# A nanobody against the strands and loops of CheW

The surface covered in this work was a largely hydrophobic stretch of β-strands, bordered by a proline-containing loop and the C-terminal helix. It belongs to the chemotaxis protein CheW from Gluconobacter wancherniae, and the binder was a nanobody (VHH). All structures and binding effects here were computed, and however reasonable they look, none was measured.

Target sequence: MEKVLIFTVGSQTYALDAACISEIRGKIQPTPLPGSPKEILGIINIRGKIFPVIDLGVRLSSDVVGEKKVIIIVESKEKSIGILVDNVSDIEDSSKFTLQNLPSTTPKNIQNLVTAIMSEGDRMIFFLEAEKIISEIAAV

Starting nanobody: EVQLVESGGGLVQAGGSLRLSCAASGSSLNFLIMGWYRQAPGKQRVVVASIFSVGIIIYSNSVKGRFTISRDNAKNTVYLQMNSLKPEDTAVYYCWLLGEGDKAYWGQGTQVTVSS

Predicted structure:
Amino acid sequence: MEKVLIFTVGSQTYALDAACISEIRGKIQPTPLPGSPKEILGIINIRGKIFPVIDLGVRLSSDVVGEKKVIIIVESKEKSIGILVDNVSDIEDSSKFTLQNLPSTTPKNIQNLVTAIMSEGDRMIFFLEAEKIISEIAAV
Amino acid sequence: EVQLVESGGGLVQAGGSLRLSCAASGSSLNFLIMGWYRQAPGKQRVVVASIFSVGIIIYSNSVKGRFTISRDNAKNTVYLQMNSLKPEDTAVYYCWLLGEGDKAYWGQGTQVTVSS
């Protein structure tokens, strides 16, 4: 992992390995799938491929509702999903950050998706793994 | 024109299993989503399980861990293995397919009845 994409959901800042990102788009209105889990907003069509879109704030139980302006297409192990986030800020070198383990008191819904804390000075960024996001949606 | 042939429904005791099949004729391997909806009496039709061509499978929360969707692209067939069936699974189950050009196809439905 050499570079990370930095983005926001509610009041929290997150990062993903940039190598897992195939596309970043402004919000496209998803077509709903009635009866799907609440975090599944529906489907979108990008150049003939259809992706399910999740609301990451719902999955992370954010208590601050953001503007939800950006969809990030994330790919891992030949699976792809769209994630709706508030804003994307920058791509940065991962070497800038010190990695720390999550505290054992971290809520379960956070531990299911976040694997590390990345820190630089006063900045604290939750590192998400694409495989965890995808497996939470595709869980059997 | 695509035609969908559903099979495998019926009456089963609670705790039992059924496997639904839906074969598409006249279509190609280019289906973008294959899946199952169900409609219980007096309720709206809702998604049960979907397979996306981008490798994602989505289940409704009520069936996760009990139902398994799969597809055979060579046969244009989607399957739903339903285990640990409960009376609340009683519904008409519909196969649905989304093809290129956002064209959707629906089966005629197959009744599943789970007795206590």

Residues are numbered sequentially along each chain, not by an antibody scheme. Each step made one mutation in the reference, meaning the best design up to that point, and was compared with it.

## CDR1 and the neighbouring framework

The first step, L29F in CDR1, left predicted binding about the same, and the reference was unchanged. Neither leucine nor phenylalanine made lasting contact with CheW, so the aromatic ring added no interface.

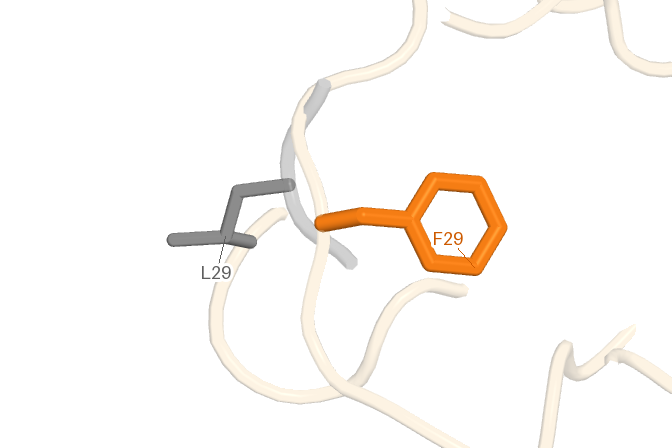
L29F, with no target residue near enough to draw; close-ups show the old side chain in gray, the new one in orange and target residues in blue. Each close-up shows one of several predicted models, with close polar atoms joined by dashes; the text goes by what most predictions agree on, which may be fewer bonds.

I33Y, also in CDR1, ranked worse and was dropped. The isoleucine had rested on target I43 and I50, whereas the tyrosine met target L33 instead. Binder F52 also reached L33, and framework Y37 gained packing and a hydrogen bond with target P34. However, binder V46 lost target P34 and G35, and binder V47 lost its backbone hydrogen bond to P34. The larger ring probably fitted poorly against the two isoleucines and shifted the framework along the target loop.

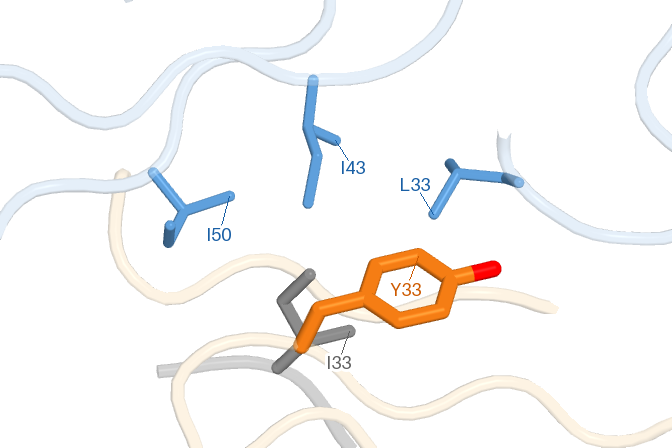
I33Y with target L33, I43 and I50.

## The tip of CDR2

G55Q was predicted to impair binding and was not kept. The glycine had only grazed target E78 and K79, and the glutamine lay against both. The added contact brought no benefit, perhaps because this turn needs the small size or backbone freedom of glycine.

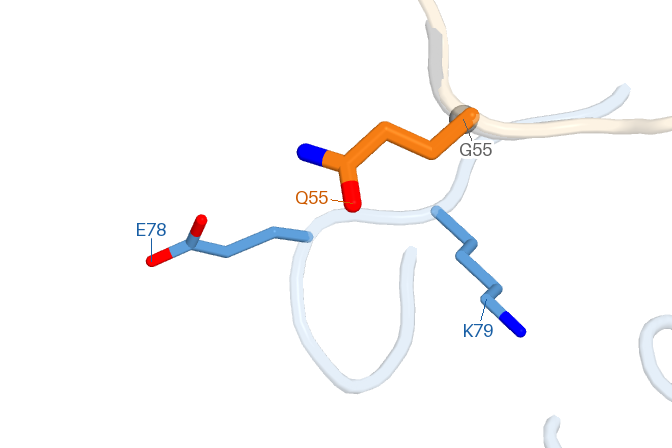
G55Q with target E78 and K79.

With V54N, predicted affinity was lower, so valine stayed. It had packed against target F51 and S80 while its backbone formed a hydrogen bond with that of S80. Asparagine lost that bond and merely brushed target E78, K79 and S80. Binder I56 moved from S80 to target K79 and I137, and binder I58 let go of target P52. A compact nonpolar side chain seemed necessary to seat this end of the loop.

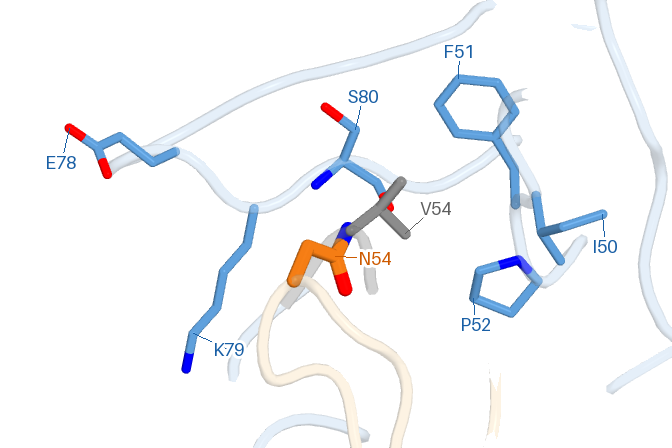
V54N with target I50, F51, P52 and E78 to S80.

V54W scored far below the reference and was set aside. No reliable bound arrangement emerged, so there were no new contacts to compare with those of valine. Hydrophobicity alone was evidently not enough, and the indole was probably too large for the space beside target F51 and S80.

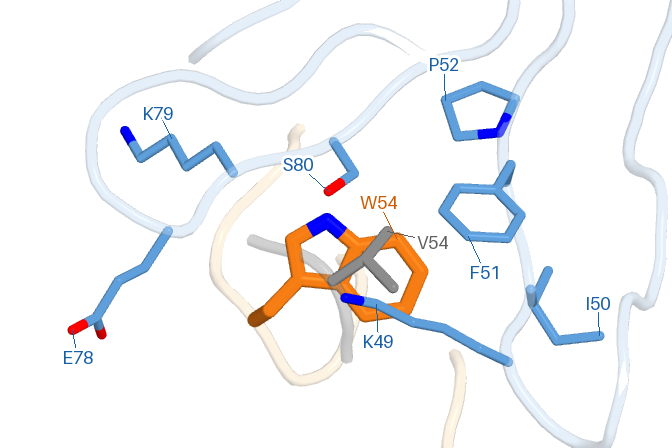
V54W with target K49 to P52 and E78 to S80.

G55W ranked far worse and was also discarded. Where glycine had sat lightly beside target E78 and K79, tryptophan left the placement of the nanobody uncertain. Together with the glutamine result, this suggested that a side chain here crowds the target or strains the turn, more so as it grows.

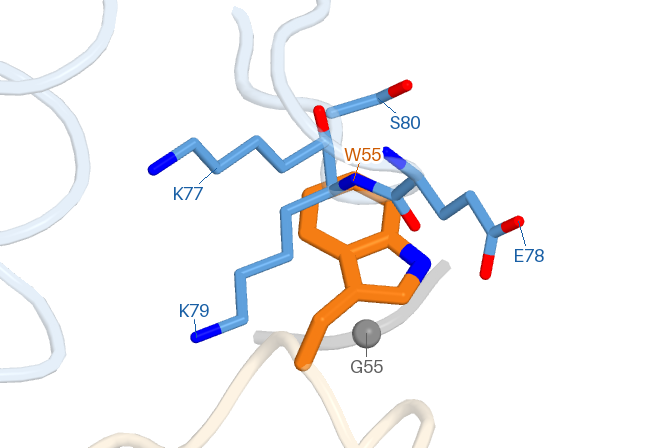
G55W laid onto the earlier design's pose, with target K77, E78, K79 and S80.

## The loops around target I50

D102E, in CDR3, scored above the reference and replaced it. Aspartate had made a hydrogen bond to target N45. Glutamate kept that bond and also packed against N45 and target I50. Its extra methylene plausibly let it reach the hydrophobic patch while still presenting a carboxylate to the asparagine amide.

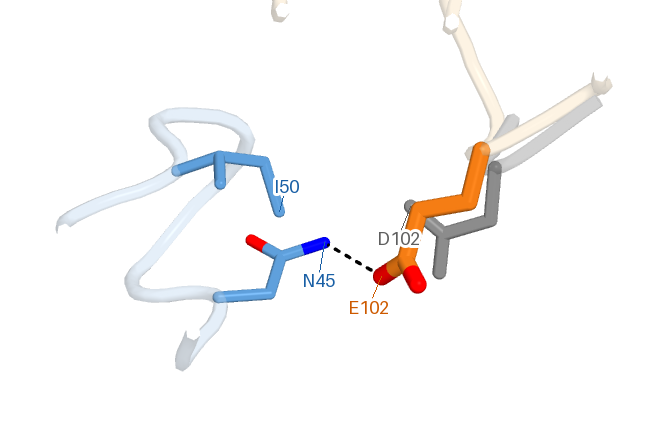
D102E with target N45 and I50.

Predicted binding was far weaker with F52L, and the mutation was rejected. This CDR2 phenylalanine had lain across target I43, I50 and P52, in the middle of the site. The leucine variant could not be placed on CheW with any certainty. A smaller, branched side chain probably could not cover the same area as a flat ring.

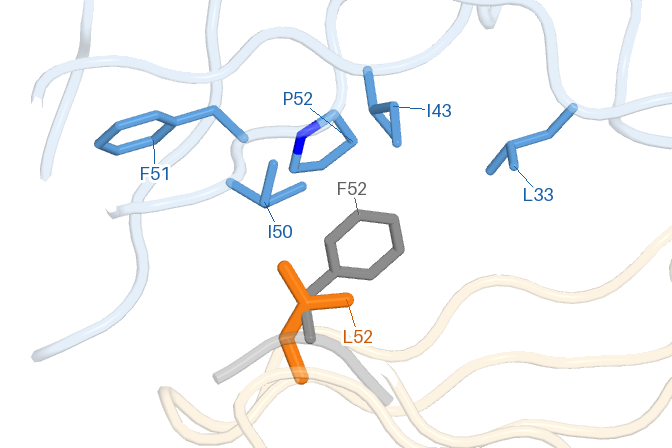
F52L laid onto the earlier design's pose, with target L33, I43, I50, F51 and P52.

L32N, in CDR1, was predicted to improve binding and joined D102E in the reference. Asparagine lay against target I50 just as leucine had, and binder W96 in CDR3 gained contact with target L33. A polar residue may suit the rim of the patch, or the benefit may have come indirectly through W96. The contacts did not settle which.

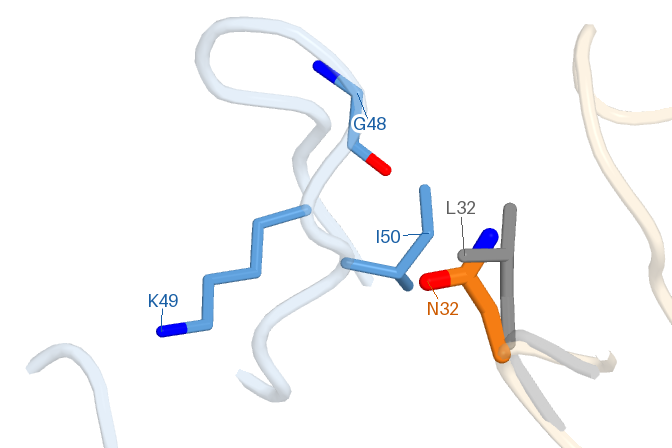
L32N with target G48, K49 and I50.

S28I ranked level with the reference, which kept its serine. Neither residue engaged the target consistently. As at position 29, added hydrophobic surface on this part of CDR1 found nothing to bind.

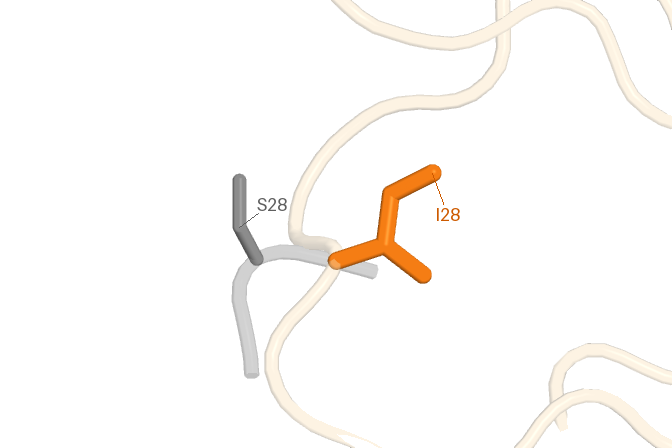
S28I, with no target residue near enough to draw.

## The CDR2 strand and the framework

For I56Y, predicted affinity was far lower, and isoleucine was retained. It had sat against target P52 and S80. Tyrosine kept P52, left S80 and reached target I40, I81 and I134, while binder I58 gained target P37 and binder Y37 formed a hydrogen bond to the backbone of target P34. Meanwhile, binder I33 lost target I50, and binder V46 lost P34 and G35. The ring appeared to win its new contacts by levering the nanobody away from established ones.

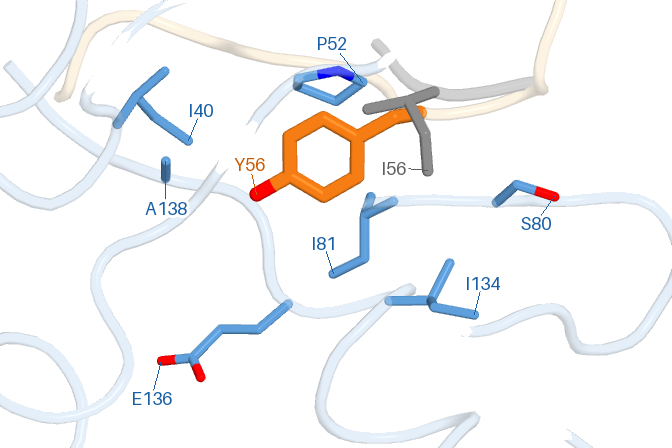
I56Y with target I40, P52, S80, I81, I134, E136 and A138.

F52Y made no appreciable difference to predicted binding and was not carried forward. Tyrosine held target I43 and P52 but no longer packed against I50. Binder I33 lost target I43, and binder V46 lost target P34 and G35. In exchange, binder Y37 and the backbone of V47 formed hydrogen bonds to the backbones of target P34 and G35, respectively. The retained ring seemed to preserve enough of the core for these changes to balance.

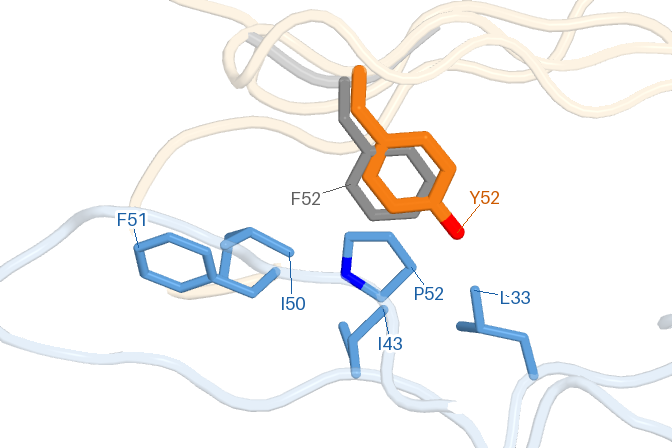
F52Y with target L33, I43, I50, F51 and P52.

## CDR3 and the centre of the site

A104E, in CDR3, ranked better and became part of the reference alongside L32N and D102E. Neither alanine nor glutamate had a persistent partner on CheW, so the contacts did not explain the gain. An effect on loop shape or overall charge was possible but not demonstrated.

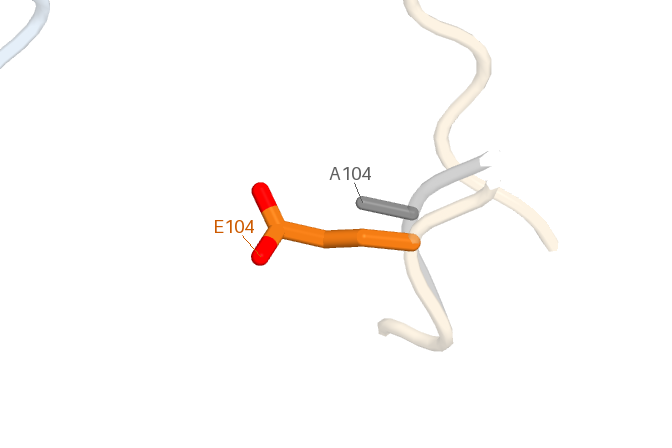
A104E, with no target residue near enough to draw.

F52N was predicted to impair binding severely and was not adopted. Phenylalanine in this reference covered target I43, I50, F51 and P52, while the asparagine variant gave no dependable model of the complex. A small amide would be expected to leave much of that patch uncovered and to find few polar partners there.

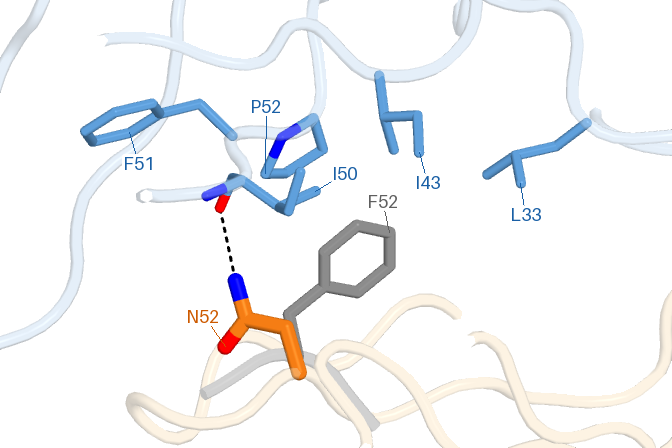
F52N with target L33, I43, I50, F51 and P52.

F52I scored far below the reference, so phenylalanine remained. Its contacts with the same patch again gave way to an uncertain binding arrangement, even though isoleucine is strongly hydrophobic. With leucine, asparagine and isoleucine all faring badly and tyrosine tolerated, the aromatic ring was the likely requirement.

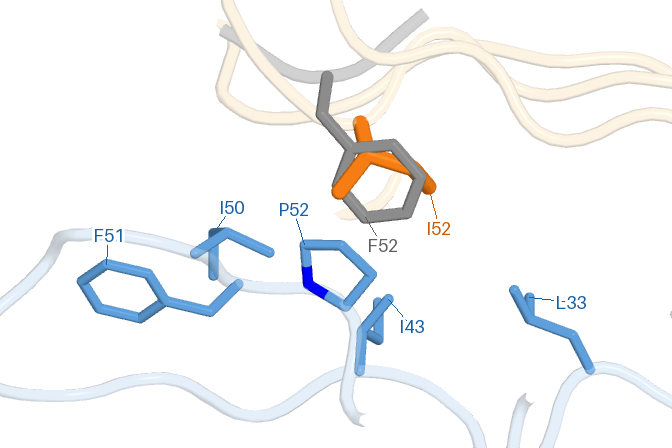
F52I with target L33, I43, I50, F51 and P52.

The reversion E102D left predicted affinity essentially unchanged, and glutamate stayed. Aspartate kept the hydrogen bond to target N45 but gave up the packing against N45 and I50, while binder N32 gained a hydrogen bond to the backbone of target G48. That bond, unavailable to the original leucine side chain, may have compensated. The earlier advantage of glutamate thus appeared to depend on the rest of the design.

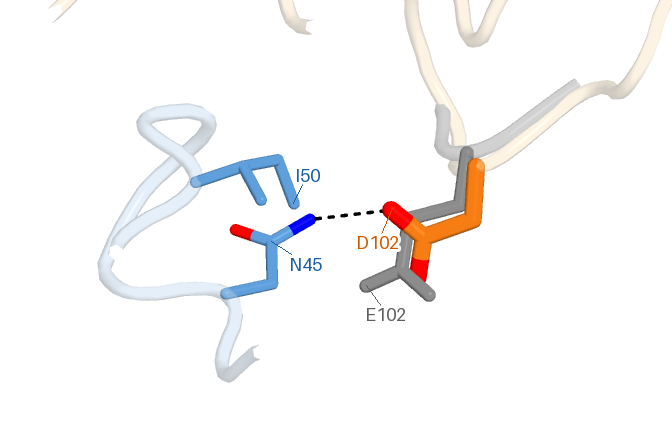
E102D with target N45 and I50.

E102H ranked far worse and was not kept. Histidine preserved the hydrogen bond and packing with target N45 but lost target I50. Aspartate had lacked I50 too without a comparable penalty, so the contacts alone did not account for the drop. Loss of the negative charge, perhaps felt by nearby target K49, or an awkward fit of the ring could have been responsible.

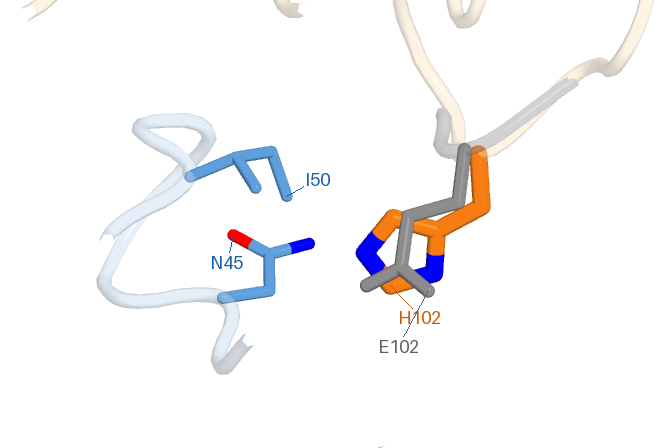
E102H with target N45 and I50.

## The resulting interface

The best design was L32N+D102E+A104E. It scored far above the starting nanobody, and its interface was predicted with confidence.

Final nanobody: EVQLVESGGGLVQAGGSLRLSCAASGSSLNFNIMGWYRQAPGKQRVVVASIFSVGIIIYSNSVKGRFTISRDNAKNTVYLQMNSLKPEDTAVYYCWLLGEGEKEYWGQGTQVTVSS

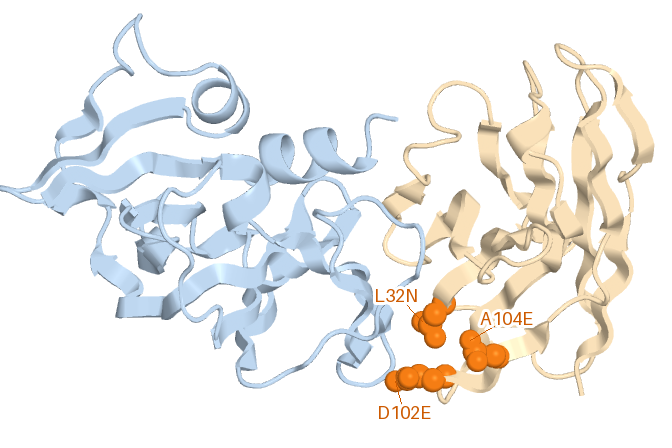
The whole final complex, with CheW in pale blue, the nanobody in pale orange and the side chains that differ from the start as orange spheres.

The predictions favored a close cover over target I43, I50, F51 and P52, centred on an aromatic residue, phenylalanine or tyrosine, at binder position 52. Around it they favored the branched nonpolar side chains of binder I33, V54 and I56, with the V54 backbone bonded to target S80 and glycine at binder position 55. Binder V46 and V47 held the target loop around P34, while binder I58, W96 and L98 extended the hydrophobic cover, although none of these was varied.

At the rim, the predictions favored asparagine over leucine at binder position 32 and an acidic residue at 102 facing target N45. Glutamate at 104 was also favored, with no direct contact to explain it. They argued against large rings at binder positions 33, 54, 55 and 56, glutamine at 55, asparagine at 54, non-aromatic residues at 52 and histidine at 102. Extra hydrophobic bulk at 28 or 29 brought no predicted gain, and new contacts were generally a poor trade when they displaced the packing on the central patch.